# Substitutions in an antibody Fv against a Flavipsychrobacter stenotrophus sorting domain protein

The starting design is a 224-residue antibody Fv modelled against a secretion system C-terminal sorting domain-containing protein from Flavipsychrobacter stenotrophus. All structures and binding outcomes here come from computation, not experiment.

Target sequence, possibly a single domain of the protein: MNDVTIIPNPAHNIISVQVTNSNTNGTVELINTIGQLVGKQAISSGTTSMDISALPTGLYIAVVHVNGAMVVKKVQKL

Starting design: VH: DVQLKQSGPGLVQPSQSLSITCTVSGFSLTDSLIHWVRQSPGKGLEWLGVISSDGKADYNAAFISRLTISKDNSKSQVFFKMNSLQANDTGIYYCGRLDQDSDSYYWGQGTSVTVSS VL: DIQMTQTTSSLSASLGDRVTISCRASQDIYKLLNWYQQKPDGTVKLLIYYASSLQSGVPSRFSGSGSGTDYSLTISNLEQEDIATYFCQQDFLMPYTFGGGTKLEIK

Computed backbone of the complex, before any changes:
């Protein structure tokens, strides 16, 4: 898996999922702190924006599937 | 520079309450989470809870009936209160900024708590 | 709750040695694993986050590895200041649980 960056973090309403050294499609899933899926979106190469404005304030786990690999990042919603 | 400084009593009678104040500097409580962790001889390190930027707290289920975490953003203070202490609650209690993807992970100095019989 | 197991509770090594400390999770934690150092005076310092990312200011002789349920901390070229207890912690799902610790001594 190549680098995955999620910005901004912390975020208010929108996060950008950036995948480097990748030209493949993937997905990002957001999971809350008790393991429930609260968001899912397809990723194309480069940068994908994900609207999180409806999510409660708190901590989330972004699970990114790309290039046959899984990368997990913590995201704080303000 | 980021600091978390803790105050509170070191010796507590059984069944009484523990109160610790964590005073922070070098960052804002309005965009940070503050975690509480303790270390005891019998149970090692235990995560106790967290207070989020908006003031809502989440607790380890084992402590939820007797633990309250609150804060005052204008004073840069987080308040930890645990009721009904028993001998097995003896340990060192820490506040910390521990769950960010940043170089700013910091613990307070710890508050040593002894629950005497 | 996710249990974190460090089966080695204490470890003795010589200065200059390479040591490896293991940590096992009761389920996949997707590399959301931290390593902490607790010095004898009680101070606690984050060393490694996301299984293998070195915290700023931590010497490069510390490294982390692993995935799934099996993780390790490696200290190369052991120094006197590395006398400490080392803890792993998962921060995937609440409650964020810790391993029991591995006490490192220099003989």
């Amino acid at each position: 898996m190549n680098d995955v960056t999620i910005i901004p973090n912390p975020a208010h309403n929108i996060i950008s999922v950036q995948v480097t050294n990748s030209n493949t499609n993937g997905t990002v899933e957001l999971i809350n702190t008790i393991g429930q899926l609260v968001g899912k979106q397809a990723i194309s190469s480069g940068t994908t924006s994900m609207d999180i404005s409806a999510l409660p304030t708190g901590l989330y786990i972004a699970v990114v599937h790309v290039n046959g690999a899984m990368v997990v990042k913590k995201v704080q919603k303000l | 520079d980021v600091q978390l400084k803790q105050s509170g009593p070191g010796l507590v009678q059984p069944s009484q309450s523990l109160s610790i104040t964590c005073t922070v500097s070098g960052f804002s409580l309005t965009d940070s989470l503050i975690h509480w962790v303790r270390q005891s001889p019998g149970k090692g390190l235990e995560w106790l809870g967290v207070i989020s930027s908006d003031g809502k707290a989440d607790y380890n289920a084992a402590f939820i009936s007797r633990l309250t975490i609150s804060k005052d953003n204008s004073k840069s203070q987080v308040f930890f209160k645990m009721n009904s202490l028993q001998a097995n609650d003896t340990g060192i209690y820490y506040c910390g900024r521990l769950d960010q993807d940043s170089d700013s992970y910091y613990w307070g100095q710890g508050t040593s708590v002894t629950v005497s019989s | 709750d996710i249990q974190m197991t460090q089966t080695t509770s204490s470890l003795s090594a010589s200065l200059g040695d390479r040591v490896t400390i293991s940590c096992r999770a009761s389920q996949d934690i997707y590399k959301l694993l931290n390593w902490y150092q607790q010095k004898p005076d009680g101070t606690v310092k984050l060393l490694i986050y996301y299984a293998s990312s070195l915290q700023s200011g931590v010497p490069s002789r510390f490294s982390g590895s692993g995935s799934g349920t099996d993780y390790s901390l490696t200290i190369s070229n052991l120094e006197q200041e590395d006398i400490a207890t080392y803890f792993c912690q998962q921060d995937f799902l609440m409650p964020y649980t810790f391993g029991g610790g591995t006490k490192l001594e220099i003989k």

Numbering is sequential along each chain. Binder residues carry the prefix VH or VL, and all others belong to the target.

VL supplies most of the starting interface. In CDR-L3, VL D91 forms a salt bridge with target K74, VL F92 rests on I61, and VL L93 covers the loop residues T33 and I34. VL M94 lies against T33, and their backbones share a hydrogen bond. In CDR-L1, VL Y30 meets the strand residues M70 and V72, while VL L32 contacts I61, V72 and K74. VH D31 makes a backbone hydrogen bond to Q76, VH L33 leans on the same residue, and VH D54 sits against T57.

Each mutant is built on and compared with the best design so far, called the parent.

## VL D91→E and VL Y96→F

With VL D91→E and VL Y96→F, predicted binding is greatly reduced. In the parent, the aspartate pairs with K74 and the tyrosine grazes T33 and L59. The mutant cannot be placed reliably on the target. The acid's length or the tyrosine's hydroxyl may matter, but their effects are not separated.

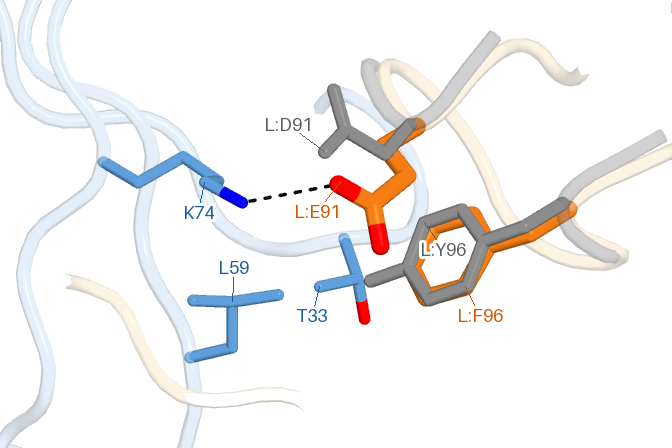
VL D91→E and VL Y96→F, with old side chains in gray, new ones in orange, and target T33, L59 and K74 in blue. In every panel, a dashed line is a polar contact in that particular model; some don't hold up in repeat predictions, and the text doesn't count them.

## VH L33→G and VL D91→L

Combining VH L33→G with VL D91→L is predicted to be strongly deleterious. No dependable binding mode emerges. Glycine removes the side chain that lies against Q76, and leucine cannot form the salt bridge with K74, so either loss could contribute.

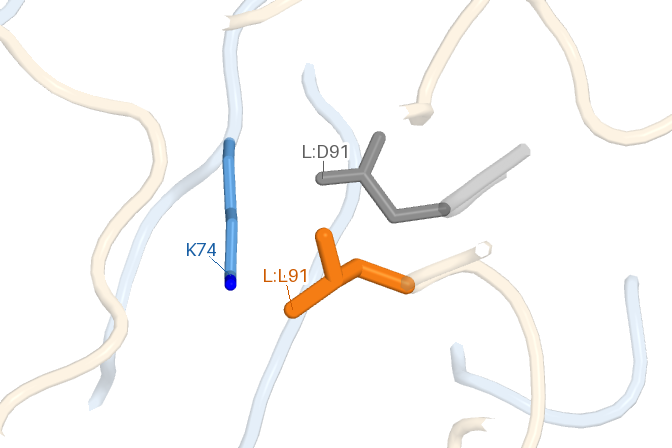
VL D91→L beside target K74.

## VH L33→M and VL D91→N

Predicted binding is reduced for VH L33→M with VL D91→N. The methionine retains contact with Q76 and also reaches L59. The asparagine makes a backbone hydrogen bond to K74 but no salt bridge, and VL L32 loses contact with I61. The missing charge pair plausibly outweighs the added packing.

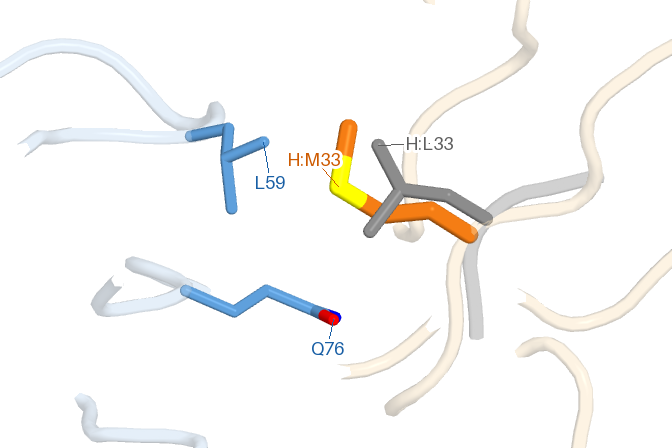
VH L33→M with target L59 and Q76.

## VL Y50→F and VL Y96→P

The pair VL Y50→F and VL Y96→P is predicted to be highly deleterious. Both tyrosines make only marginal contact in the parent, VL Y50 in CDR-L2 with V72, and VL Y96 with T33 and L59. The mutant nonetheless lacks a well-defined placement. Proline may distort CDR-L3, or the lost hydroxyls may matter more than those contacts suggest.

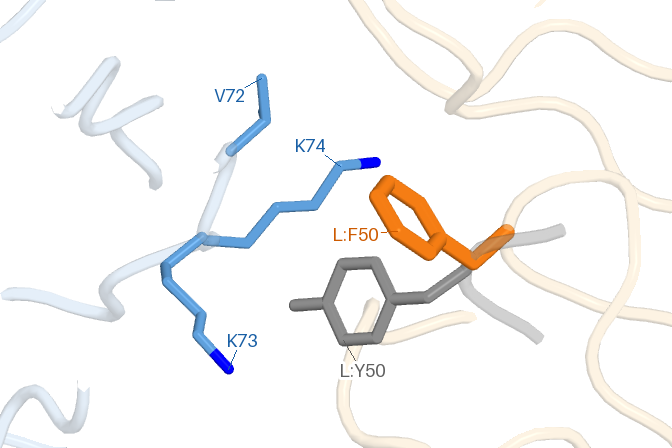
VL Y50→F near target V72, K73 and K74.

## VL D91→R and VL M94→T

When VL D91→R accompanies VL M94→T, predicted binding is sharply reduced. The model gives no trustworthy complex. Arginine puts a positive charge where the parent's acid meets K74 and probably repels it, although shortening the side chain against T33 may also carry a cost.

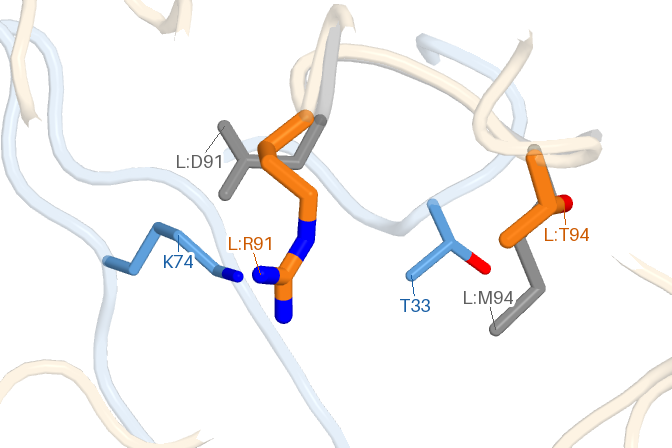
VL D91→R and VL M94→T laid onto the parent's pose, with target T33 and K74.

## VL M94→I

The single change VL M94→I is predicted to be beneficial. Isoleucine preserves the backbone hydrogen bond and packing with T33 and adds contact with I34. Its branched, nonpolar side chain appears to fit this loop better than methionine does. This mutant becomes the parent.

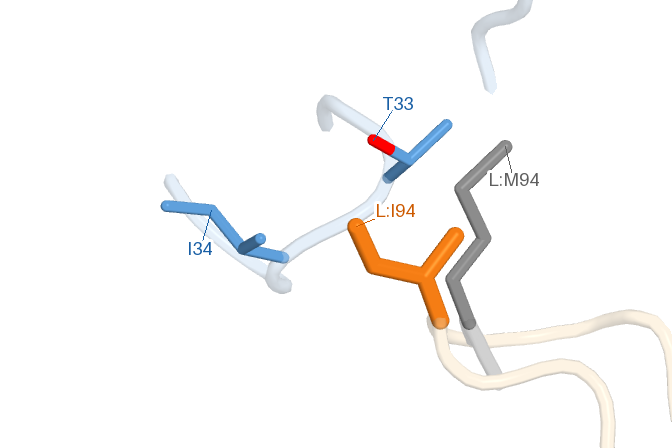
VL M94→I against target T33 and I34.

## VH D54→N and VL D91→A

With VH D54→N and VL D91→A, predicted binding is greatly reduced. In the parent, VH D54 rests on T57, and VL D91 holds K74 through a salt bridge and a backbone hydrogen bond. The mutant's position is too uncertain to assign contacts. Every mutant replacing VL D91 fares worse, which implicates that aspartate, though each also carries a second change.

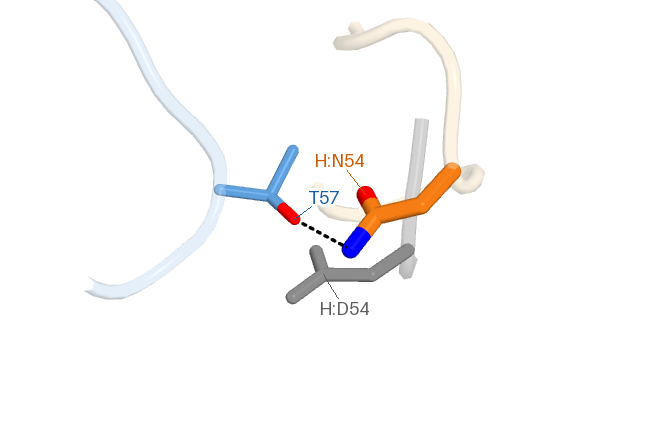
VH D54→N next to target T57.

## VH L98→E and VL I94→H

Predicted binding is improved by VH L98→E together with VL I94→H. The leucine in CDR-H3 has no stable target contact, whereas glutamate forms its own salt bridge with K74. Histidine keeps the backbone hydrogen bond and packing with T33 but gives up I34.

The Fv also shifts. VH S53 gains a hydrogen bond to Q76, VH Y105 gains one to K74, VH D54 moves from T57 to L78, and VH L33 leaves Q76. The new charge pair is a likely contributor, but neither change is tested alone. Both are carried forward.

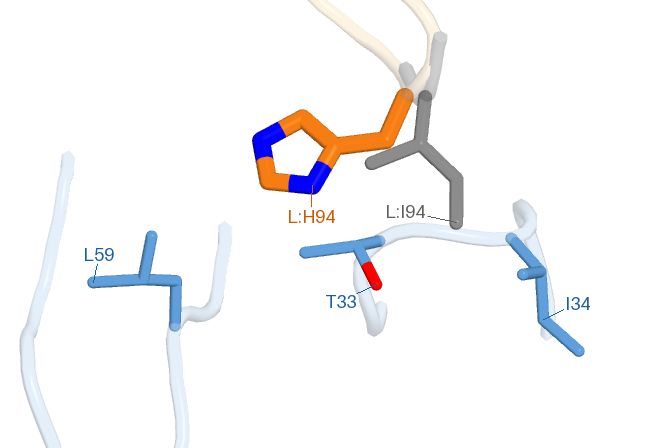
VL I94→H with target T33, I34 and L59.

## VL Y30→W

On its own, VL Y30→W is predicted to be strongly deleterious. Tryptophan keeps the tyrosine's contact with M70 and extends to V63, while VL D91 gains packing against K74. These contacts do not explain the result. The larger ring or the missing hydroxyl may be poorly tolerated.

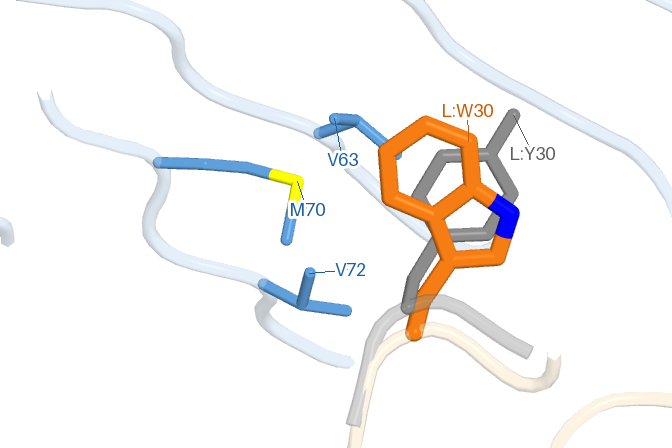
VL Y30→W near target V63, M70 and V72.

## VH S52→L and VH D54→S

Two changes in CDR-H2, VH S52→L and VH D54→S, are together predicted to be beneficial. Where VH S52 only brushes L59 and Q76, leucine settles onto the strand residues G58 and L59. VH S54 trades the aspartate's packing on L78 for glancing contacts.

Elsewhere, VH L33 returns to Q76, VH S53 adds a backbone hydrogen bond to it, and VH Q100 reaches N9. The hydrogen bond from VH Y105 to K74 and the contact of VL L32 with I61 are lost. Covering nonpolar surface around L59 may account for the gain, as may removing the acid. Both changes enter the parent.

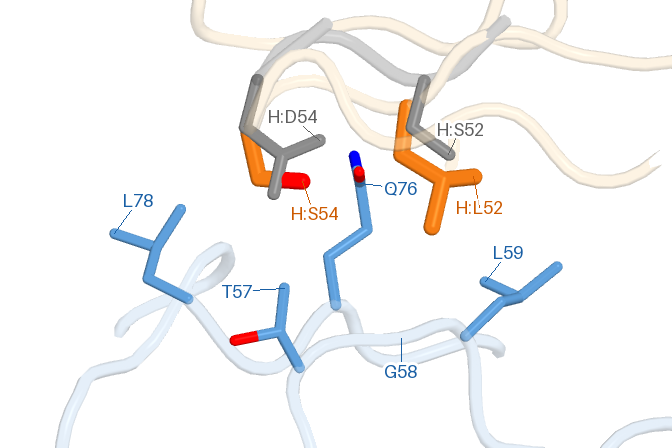
VH S52→L and VH D54→S with target T57, G58, L59, Q76 and L78.

## VL F92→M and VL H94→Y

Predicted binding is essentially unchanged by VL F92→M with VL H94→Y. The parent's phenylalanine spans I31 and I61, while methionine meets only I61. Tyrosine engages T33 as histidine does, consistent with a backbone bond that accepts various side chains. VL L32 exchanges K74 for I61, and VH K56 loses its hydrogen bond to the T57 backbone. The parent is retained.

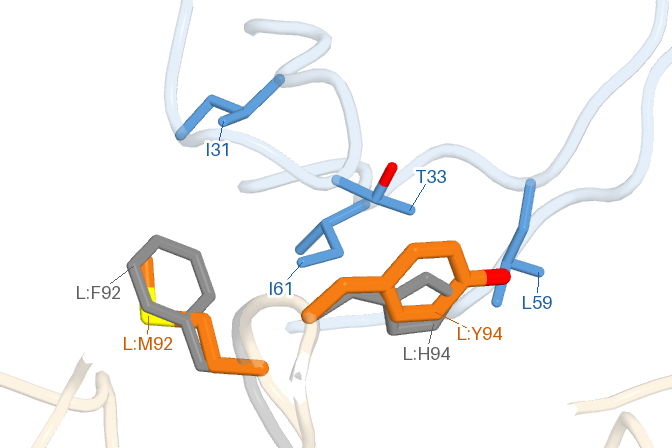
VL H94→Y and VL F92→M with target I31, T33, L59 and I61.

## VH S54→N and VL F92→Y

The combination of VH S54→N and VL F92→Y is predicted to be deleterious. Asparagine packs against L78, which serine only skims, and tyrosine keeps I61 but loses I31. Despite gains elsewhere, including a hydrogen bond from VH Y105 to K74, VH L33 parts from Q76, VH L52 from L59, and VH Q100 from N9. This looser VH packing may underlie the decline.

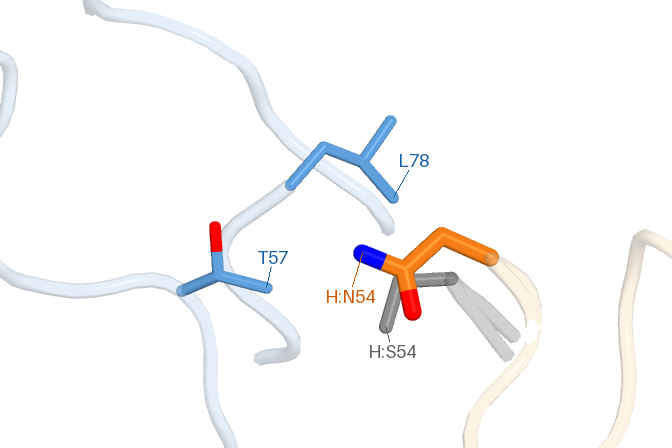
VH S54→N near target T57 and L78.

## VH S53→N and VL L93→H

For VH S53→N with VL L93→H, predicted binding is greatly reduced. Asparagine preserves the serine's hydrogen bonding to Q76 and adds packing there. Histidine keeps the leucine's contacts with I34 and G35 and bonds to the G35 backbone, but loses T33. VL L32 moves from K74 to I61. A polar ring may suit this loop less well than leucine, though the contacts hardly explain so large a drop.

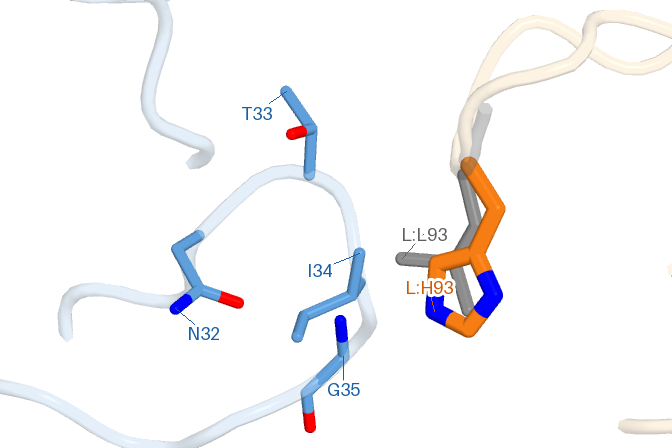
VL L93→H beside target N32, T33, I34 and G35.

## VH S53→T

The change VH S53→T is predicted to be neutral. Threonine maintains the hydrogen bonds to Q76 and adds contact with P10, while VL L32 loses contact with K74. The shared hydroxyl probably makes the two residues interchangeable here. The parent keeps serine.

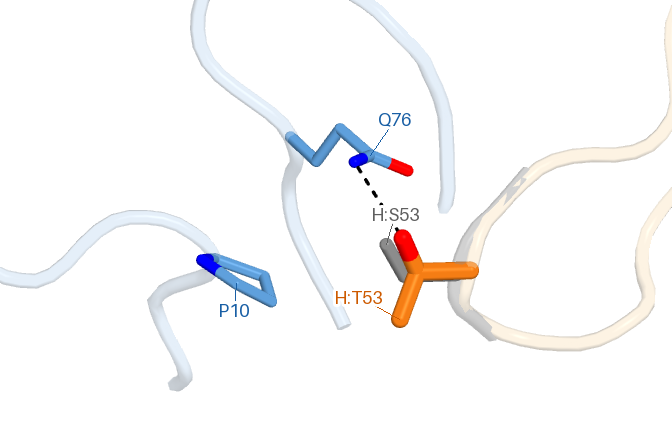
VH S53→T with target P10 and Q76.

## VH K56→T

After VH K56→T, predicted binding is about unchanged. Lysine lies along T57 and hydrogen-bonds to its backbone, whereas threonine scarcely reaches it. That interaction therefore seems to contribute little. The change is not adopted.

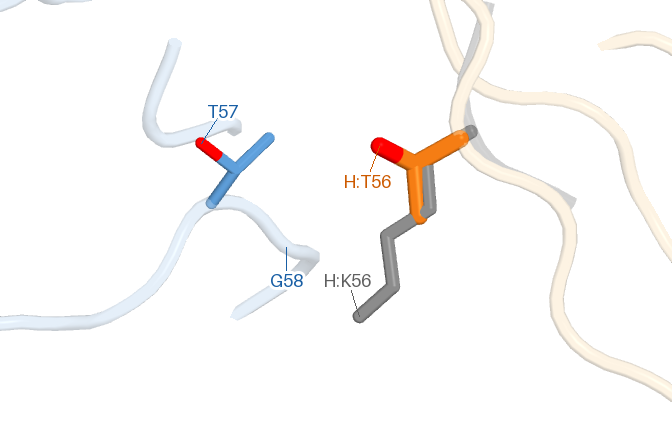
VH K56→T near target T57 and G58.

## VH L52→N and VH D101→S

Predicted binding is reduced when VH L52→N is paired with VH D101→S. Asparagine gives up the leucine's packing on G58 and L59 and only grazes T57, G58 and Q76. Serine loses the aspartate's faint contacts with N9 and K73, and VL L32 again trades K74 for I61. The result fits a preference for nonpolar bulk at VH position 52, although the second change may contribute.

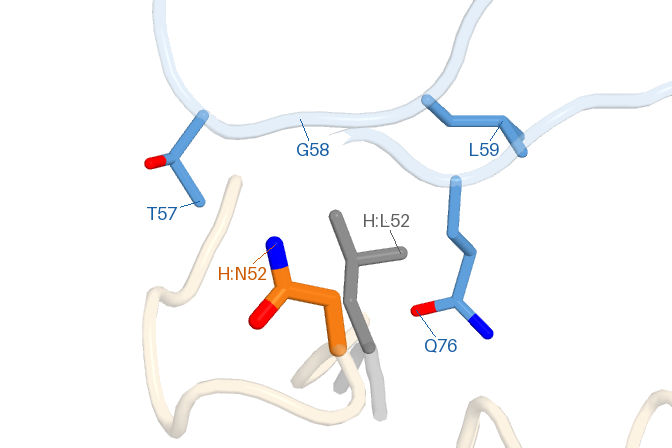
VH L52→N with target T57, G58, L59 and Q76.

## The final design: VH S52→L, VH D54→S, VH L98→E and VL M94→H

The best design overall carries these four changes, and its predicted binding is greatly improved over the start. Its interface is modelled with confidence.

Final sequence: VH: DVQLKQSGPGLVQPSQSLSITCTVSGFSLTDSLIHWVRQSPGKGLEWLGVILSSGKADYNAAFISRLTISKDNSKSQVFFKMNSLQANDTGIYYCGREDQDSDSYYWGQGTSVTVSS VL: DIQMTQTTSSLSASLGDRVTISCRASQDIYKLLNWYQQKPDGTVKLLIYYASSLQSGVPSRFSGSGSGTDYSLTISNLEQEDIATYFCQQDFLHPYTFGGGTKLEIK

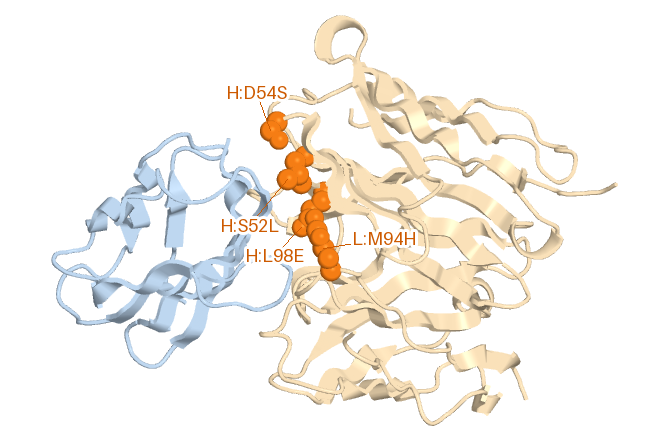
The whole final complex, with the target in pale blue, the binder in pale orange and side chains that differ from the start as orange spheres.

## What the target asks of a binder

The predictions favor acidic and polar groups around target K74. In the final model, VL D91 and VH E98 form salt bridges with it, and VL Y96 adds a hydrogen bond. Around this center they favor nonpolar packing, with VH L52 on G58 and L59, VH L33 on L59 and Q76, VL F92 on I31 and I61, VL L32 on V72 and K74, and VL L93 on the loop from T33 to G35. Tyrosines line the strand, with VL Y30 against M70 and VL Y50 bonded to the V72 backbone.

Other positions allow more latitude. Serine or threonine at VH 53 can hydrogen-bond to Q76, and VH 56 need not be lysine. VL 94 keeps its backbone bond to T33 with several side chains, though isoleucine is favored over methionine.

The predictions argue directly against tryptophan at VL 30. On evidence from paired changes, they also discourage replacing VL D91 or VL Y96, or placing polar residues at VH 52 or VL 93. Additional contacts alone are not a reliable sign of improved predicted binding.